Biochemist: The target is proline dehydrogenase from Penicillium, possibly just one domain of it, and the binder is a 70-residue minibinder.

Target sequence: MANVFTHIWAFRIFCLSELKRFITHVSSHYQEQPILTGKLHMNYDDIQAQSIAFAKNISLSMAYLLQEEMRLFGPTSTLFPLRVAYQVYKSLGSGQQADIAYLEGIVDQLNQRGLKSARALVFDD

Starting binder: HSADVAKELIARFQSHIEDAQAKMAETQKIGDENGEKKEIADAILMILADYVDFLKLLIELLENYVAEHS

Structure prediction before any mutation:
């Protein structure tokens, strides 16, 4: 269950990052700041806030995921969501250091369980 | 230019919807055929349906942009 949630949250972040790239592209080439409208009204800051919320959901689920789903799916199933969450936090600079420290603790646990490349796979560009 | 980039993104998100709907059909079948998995399957279906609604919302935003810049 939690593994499915964390992967869906990671896919939402990925889609939001594509939308951020679109807004940045339009802003830099046409010197306008697009506001996307529909049933919702979204600018760059709104998209970033949603990405942060999804990243925090991934982080909060990790303690459960490590205890329950590691028995069934193996520890490598957490690497993609962890990397996606880390990239969101990293993009915000110093404001998310507590969140980054939490992810580092999770990755240290993965390393201790035998995933020696976990730090590189989550944190390296 | 920008409308073309938006259209490409719409197509990408539509492809993600199709993938999610295929997973929903697969999940529905698992729940129908395996009573002990029904509750988990229903929870996954709800999450996938919400994800499809999320993608449709993103597509609507981009379609409005295309309409204003075409």
């Amino acid at each position: 269950m939690a593994n499915v949630f964390t992967h869906i949250w990671a896919f939402r972040i990925f889609c939001l990052s594509e939308l951020k790239r679109f807004i940045t592209h339009v802003s830099s080439h046409y010197q306008e700041q697009p506001i996307l409208t529909g049933k919702l009204h979204m600018n760059y800051d709104d998209i970033q806030a949603q990405s942060i919320a999804f990243a925090k959901n991934i982080s909060l689920s990790m303690a459960y995921l490590l205890q329950e789903e590691m028995r069934l799916f193996g520890p490598t199933s957490t690497l993609f969501p962890l990397r996606v969450a880390y990239q969101v936090y990293k993009s915000l600079g110093s404001g998310q250091q507590a969140d980054i420290a939490y992810l580092e603790g999770i990755v240290d646990q993965l390393n201790q369980r035998g995933l020696k490349s976990a730090r590189a796979l989550v944190f390296d560009d | 230019h920008s409308a073309d980039v938006a259209k490409e993104l719409i197509a990408r998100f539509q492809s993600h919807i199709e993938d999610a709907q295929a997973k929903m059909a697969e999940t529905q079948k698992i729940g129908d055929e395996n009573g002990e998995k029904k509750e988990i399957a229903d929870a996954i279906l709800m999450i996938l349906a919400d994800y499809v609604d999320f993608l449709k919302l993103l597509i609507e935003l981009l379609e409005n942009y295309v309409a204003e810049h075409s």

Where do they meet?

Structural biologist: Along a largely hydrophobic helical stretch of the target, from Val4 to Val26, which also carries the charged Arg12 and Glu18, and on its loop from Leu36 to Met42. Both binder helices take part, the second providing most of the contacts. All structures and outcomes here are computed predictions, and none comes from an assay.

Biochemist: Let's compare each candidate with the current lead, the best design so far. What does H1W/Y65P do to the starting binder?

Structural biologist: It ranks far worse and is dropped. Binder His1 has no stable contact, but Tyr65, in helix 2, rests against target Phe22, Val26 and Leu36. The candidate cannot be placed with confidence. Proline removes that ring and probably disrupts the helix, though the two substitutions aren't separated.

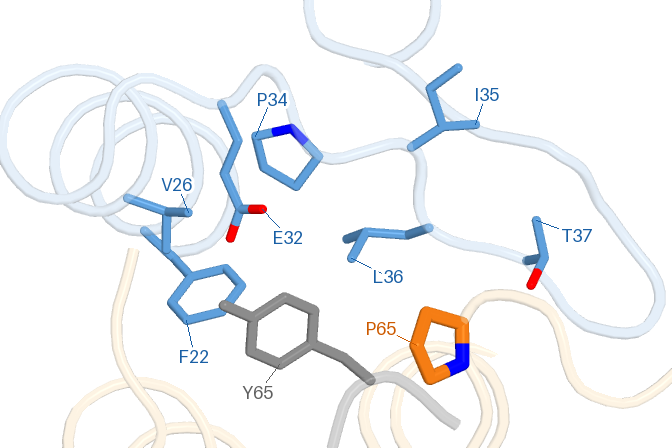
Y65P laid onto the earlier pose, with the old side chain gray, the new one orange and target residues, including Phe22, Val26 and Leu36, blue. Dashes in these pictures mark polar contacts in a single prediction; the text counts only contacts that most of the models share.

Biochemist: What about E26D?

Structural biologist: It is predicted to be harmless, and the lead stays. Neither acid at this helix 1 position keeps a contact with the target.

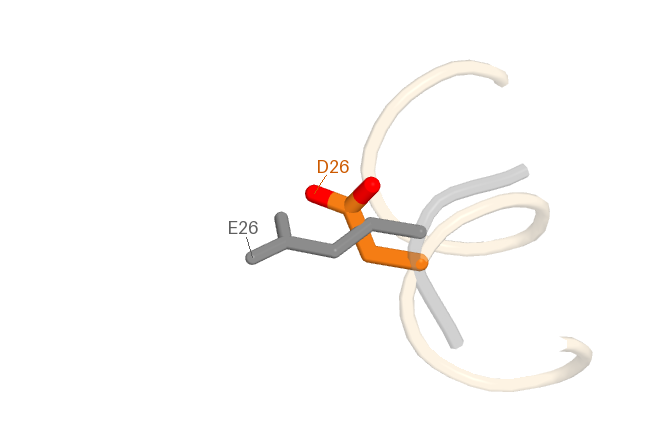
E26D, with no target residue close enough to draw.

Biochemist: And F13M/L61Y?

Structural biologist: A large predicted loss, so it is discarded. In the lead, binder Phe13 meets target Cys15, while Leu61 nestles against the target's Leu36, Thr37 and Met42. No reliable pose emerges afterwards. Tyrosine may be too bulky for that loop, but losing the ring at 13 could also matter.

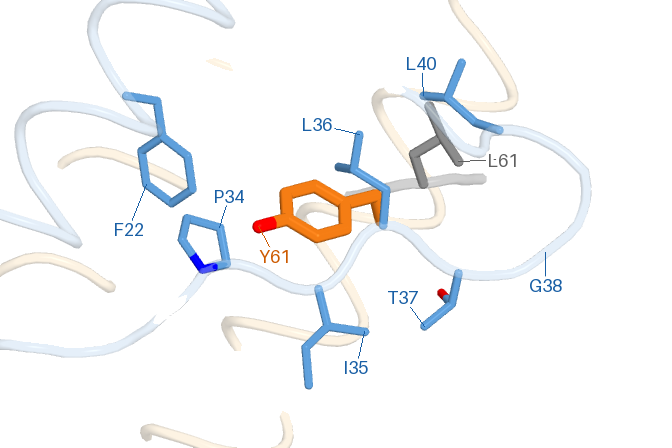
L61Y beside target Leu36, Thr37, Gly38 and Leu40.

Biochemist: How does E8A/E26K fare?

Structural biologist: It ranks about level and isn't kept. Neither helix 1 position engages the target, before or after. Binder Leu57 and Glu60 pick up contacts with target Lys39, to no evident advantage.

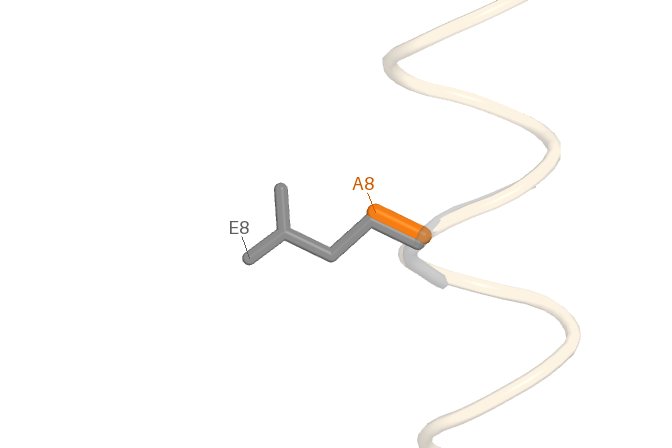
E8A, with no target residue near enough to show.

Biochemist: What happens with I17V/L57A?

Structural biologist: It comes out ahead in the prediction and becomes the current lead. Binder position 17 stays off the interface, and Ala57 in helix 2 still touches target Leu40. Binder Glu60 gains a hydrogen bond to the backbone of target Lys39, and binder Leu61 now reaches Leu40 too. A smaller side chain may let the loop settle closer, although neither substitution is tested alone.

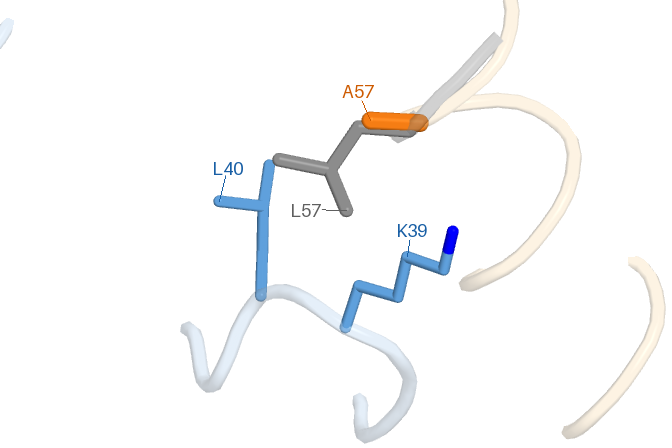
L57A next to target Lys39 and Leu40.

Biochemist: And H1S on top of that?

Structural biologist: It is predicted to boost binding and is carried forward. Neither histidine nor serine at the binder's N-terminus holds on to the target here, so the contacts don't explain the gain.

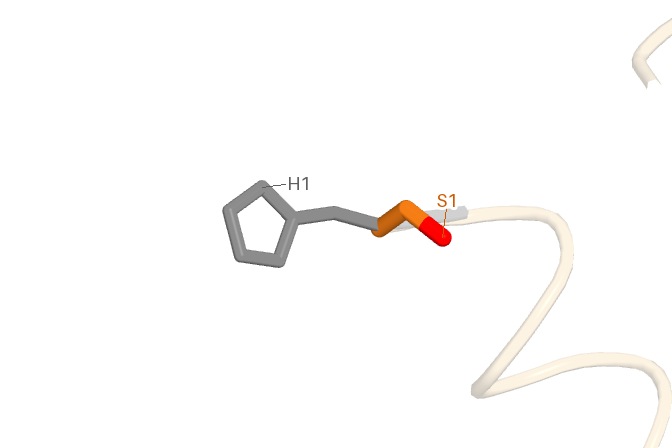
H1S, with no target residue within drawing distance.

Biochemist: What does I44R do?

Structural biologist: The ranking hardly moves, so the lead keeps Ile44. Both side chains lie against target Val4, arginine presumably using the hydrocarbon part of its chain.

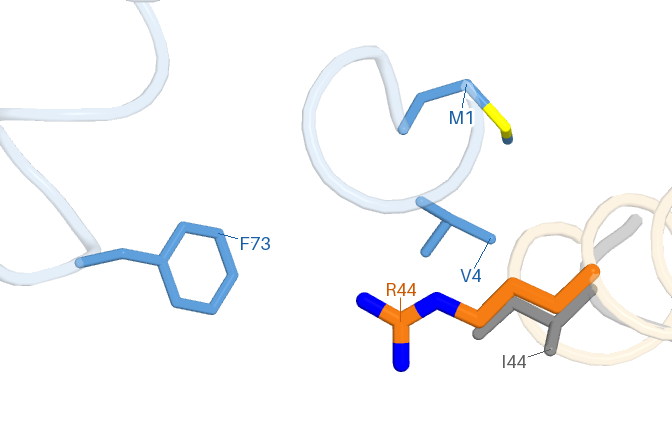
I44R with target Met1, Val4 and Phe73.

Biochemist: How about F13Y/I47V?

Structural biologist: It falls far behind in the prediction and is set aside. Binder Tyr13 forms hydrogen bonds to target Glu18 and the Cys15 backbone. In helix 2, Val47 retains target Phe5 and Ile8 but loses Val4, and the binder's Leu9 and Ala43 let go of target Leu19 and Met1, respectively. The new hydrogen bonds may not repay the thinner hydrophobic packing.

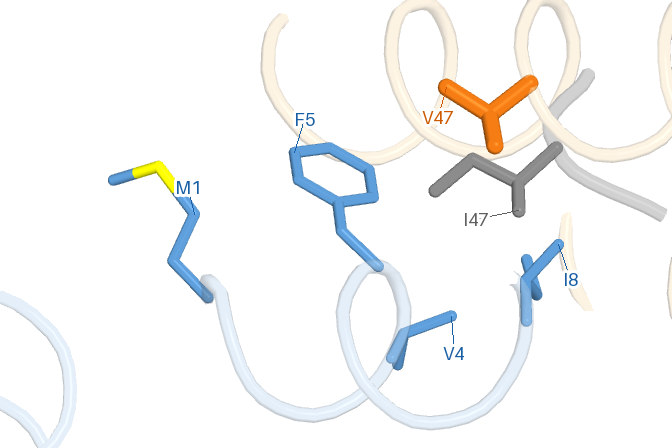
I47V among target Met1, Val4, Phe5 and Ile8.

Biochemist: And I44L/N64A?

Structural biologist: This pair is predicted to diminish binding sharply, so the lead stands. Binder Leu44 still meets target Val4, but Ala64 cannot make asparagine's hydrogen bond to the backbone of target Thr37. Other binder residues lose contacts with target Met1, Val4 and Leu19. Since position 44 tolerates arginine, I suspect the missing hydrogen bond, though leucine's shape could contribute.

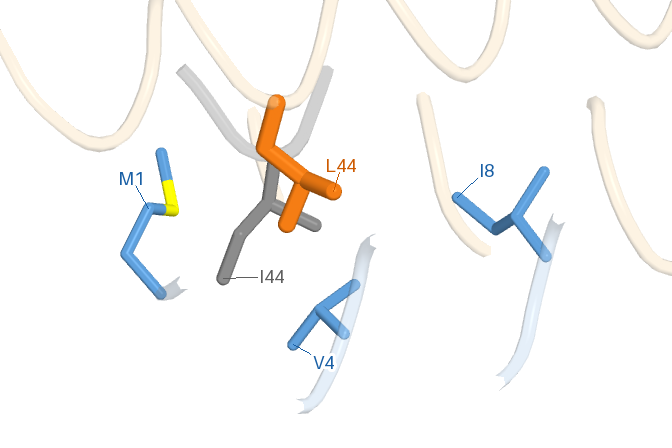
I44L near target Met1, Val4 and Ile8.

Biochemist: What comes of L9Y/A43W?

Structural biologist: A predicted gain, giving a new lead. In helix 1, Tyr9 keeps target Glu18 and Phe22 and trades Leu19 for Arg21. In helix 2, Trp43 extends beyond target Met1 to Val4 and Leu72. Elsewhere, binder Ser1 gains a backbone hydrogen bond to target Tyr30, and binder Ser2 meets target Val26. Both rings plausibly cover more surface, but their shares of the credit are unclear.

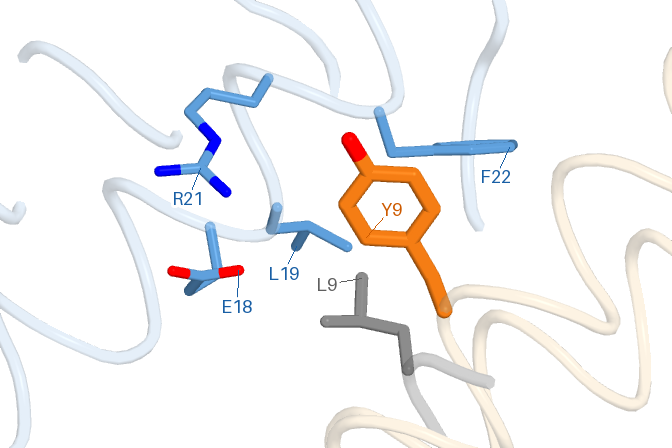
L9Y facing target Glu18, Leu19, Arg21 and Phe22.

Biochemist: Then Y9E/F13Y?

Structural biologist: It ranks about the same and isn't adopted. Binder Glu9 keeps target Phe22, loses Arg21 and sits near the like charge of Glu18. Binder Tyr13 still leans on target Glu18 and makes hydrogen bonds to the backbone of Cys15 and Leu19. These effects may cancel. Tyrosine at 13 is tolerable here, which casts some suspicion on I47V in the earlier pair.

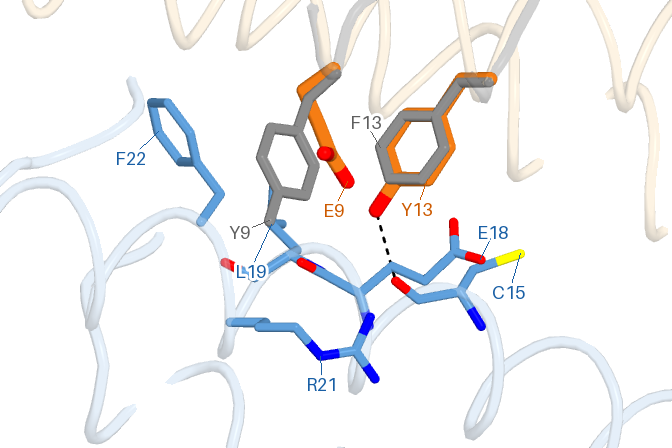
Y9E/F13Y with target Cys15, Glu18, Leu19, Arg21 and Phe22.

Biochemist: What about I40M/F54P?

Structural biologist: It is predicted to be very harmful and is dropped. Binder Ile40 only grazes target Leu72, whereas Phe54, midway along helix 2, covers target Arg12, Cys15 and Leu16. The candidate has no dependable placement. Proline is the likelier cause, since it removes the ring and interrupts the helix's backbone hydrogen bonds.

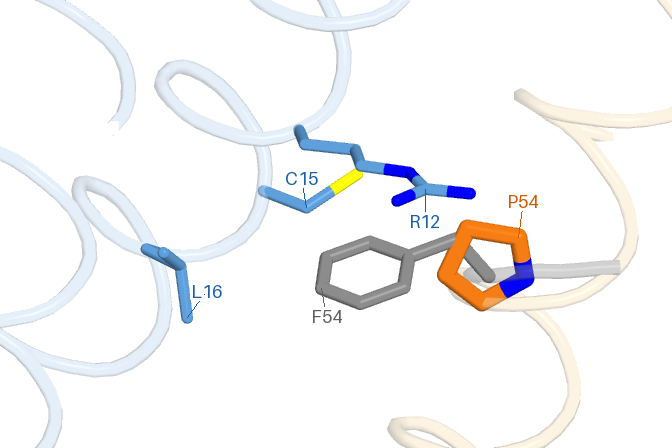
F54P opposite target Arg12, Cys15 and Leu16.

Biochemist: And W43A/L55A?

Structural biologist: It ranks better and takes over as the current lead. Back to alanine, binder position 43 touches target Phe73 instead of Met1, Val4 and Leu72. Binder Ala55 only brushes target Cys15, where leucine made fuller contact. Meanwhile, the binder's Ile40 and Leu58 gain target Phe73 and Leu19, respectively. Less bulk may let helix 2 seat better, and the tryptophan appears dispensable.

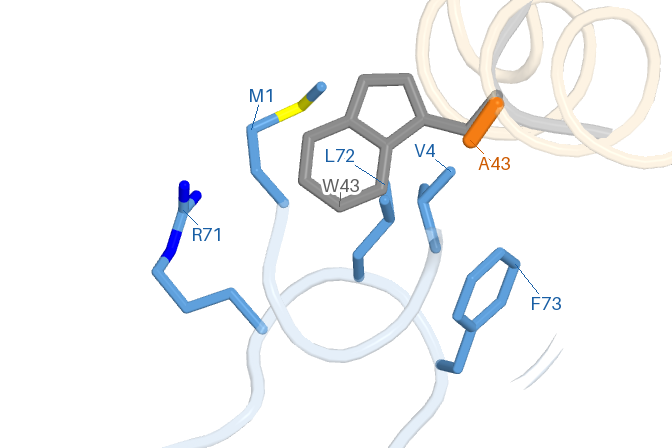
W43A near target Met1, Val4, Leu72 and Phe73.

Biochemist: How does A6I/Y51T compare?

Structural biologist: It ranks far worse, leaving the lead unchanged. Binder Ala6 sits against target Phe22, but Ile6 finds no lasting partner. In helix 2, Tyr51 covers target Phe11 and Cys15, while threonine meets Phe11 and Arg12. The binder shifts, and its first two residues lose target Tyr30 and Val26. Isoleucine may not fit where alanine does, though the lost ring could also contribute.

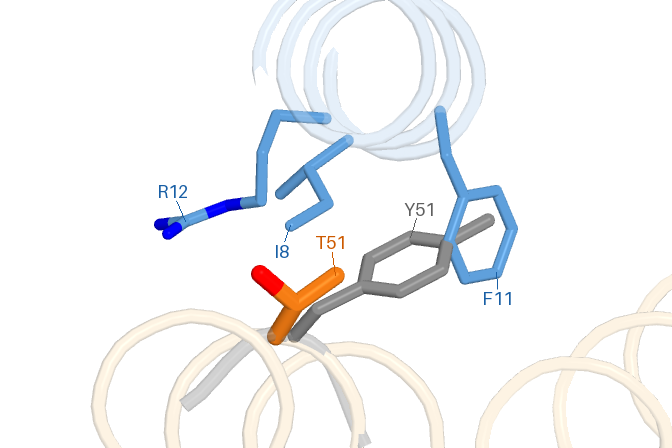
Y51T, with the old binder laid onto the new pose, beside target Ile8, Phe11 and Arg12.

Biochemist: What about Y51A/L61M?

Structural biologist: The prediction is essentially unchanged, and so is the lead. Binder Ala51 scarcely reaches target Phe11. Binder Met61 holds target Leu36, Thr37 and Met42 but gives up Gly38 and Leu40, so a flexible hydrophobic chain seems adequate there. The ring at 51 can go at little apparent cost, which points to Ile6, or threonine itself, in the previous candidate.

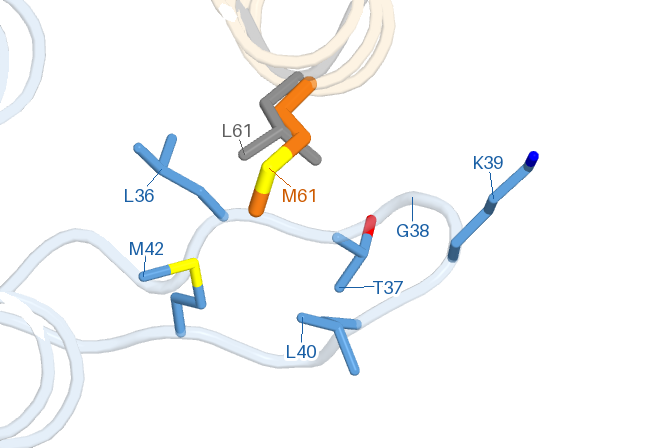
L61M against the target loop, including Leu36, Thr37, Leu40 and Met42.

Biochemist: And S1E/A43K?

Structural biologist: It comes out behind in the prediction and isn't kept. Binder Glu1 preserves the backbone hydrogen bond to target Tyr30, and binder Lys43 adds target Val4 and Leu72 to Phe73. A charge among those hydrophobic groups may be costly, but the contacts don't settle the cause.

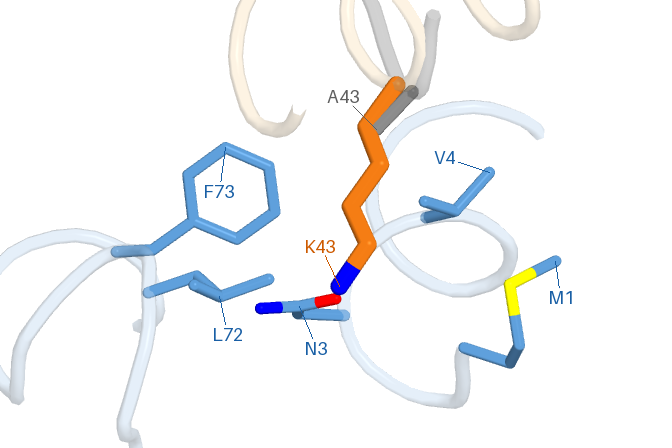
A43K among target Val4, Leu72 and Phe73.

Biochemist: What does Y9F/H69K give?

Structural biologist: A near tie in the ranking, so the lead stays. Binder Phe9 meets target Glu18, Arg21 and Phe22 just as tyrosine does, suggesting the hydroxyl matters little. At the end of helix 2, Lys69 replaces histidine's hydrogen bond to target Glu32 with a salt bridge, while binder Val5 loses target Val26.

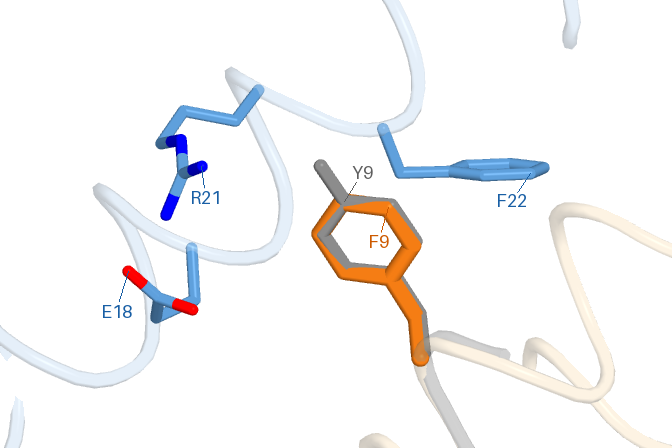
Y9F beside target Glu18, Arg21 and Phe22.

Biochemist: How about R12H/F54Q?

Structural biologist: It is predicted to diminish binding and is set aside. The binder's Arg12 forms a salt bridge with target Glu18, albeit near the like charge of Arg21, and histidine hardly reaches that glutamate. Binder Gln54 keeps the target's Arg12 but loses Cys15 and Leu16. Either the missing salt bridge or the reduced hydrophobic cover could be responsible.

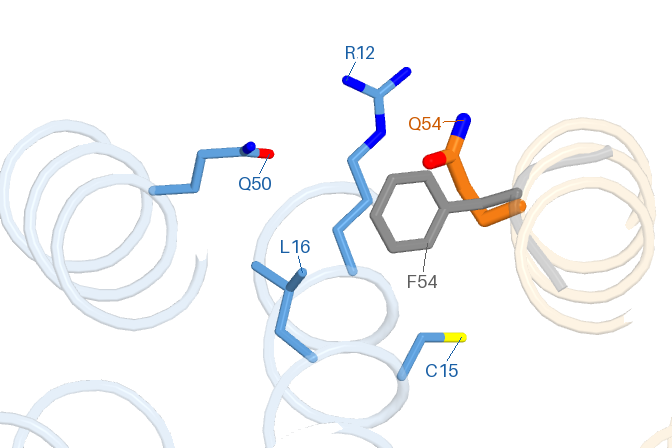
F54Q with target Arg12, Cys15, Leu16 and Gln50.

Biochemist: And F54D/E68Y?

Structural biologist: A predicted loss, so neither substitution is retained. Binder Asp54 makes a salt bridge with target Arg12 and still touches Cys15, but loses Leu16. Binder Glu68 only skims target Thr37, and tyrosine there makes no regular contact. I infer that a charge pair doesn't replace the phenyl ring's packing, although position 54 is never changed alone.

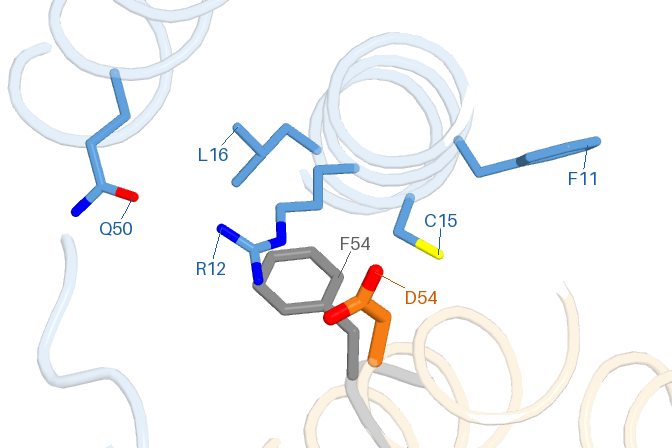
F54D near target Phe11, Arg12, Cys15 and Leu16.

Biochemist: Which design is best overall?

Structural biologist: The lead established by W43A/L55A, which ranks far better than the start and has a confidently predicted interface. It carries H1S/L9Y/I17V/L55A/L57A, with position 43 back at its original alanine.

Its sequence is: SSADVAKEYIARFQSHVEDAQAKMAETQKIGDENGEKKEIADAILMILADYVDFAKALIELLENYVAEHS

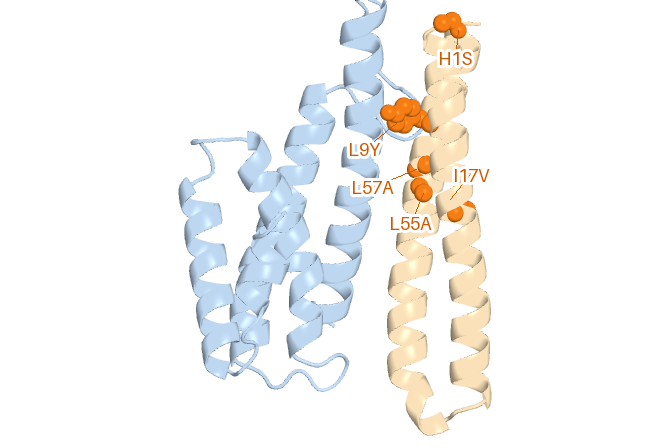
The whole final complex, with the target pale blue, the binder pale orange and side chains that differ from the start as orange spheres.

Biochemist: So what does this target want from a binder?

Structural biologist: The predictions favor a close-fitting hydrophobic face, though paired substitutions leave many individual roles inferred. On binder helix 2, that means isoleucine at 47 against target Val4, Ile8 and Phe11, phenylalanine at 54 over target Arg12, Cys15 and Leu16, and leucine or methionine at 61 against the target's Leu36 loop. On helix 1, a small residue at 6 suits target Phe22, as does an aromatic ring at 9, though that ring is not indispensable.

Polar contacts border this face. The binder's Arg12 pairs with target Glu18 and its Asp50 with target Arg12, while its Glu60 and Asn64 hydrogen-bond to the target loop's backbone. The best-ranked binder also has serine at 1 and alanines at 43, 55 and 57, whereas positions 8, 26 and 44 accept some change.

The predictions argue against proline in helix 2, polar replacements at 54, extra bulk at 6 or 61, lysine at 43, and shortening 47 or 64. They also suggest that an added hydrogen bond or salt bridge is a poor trade when it costs hydrophobic packing.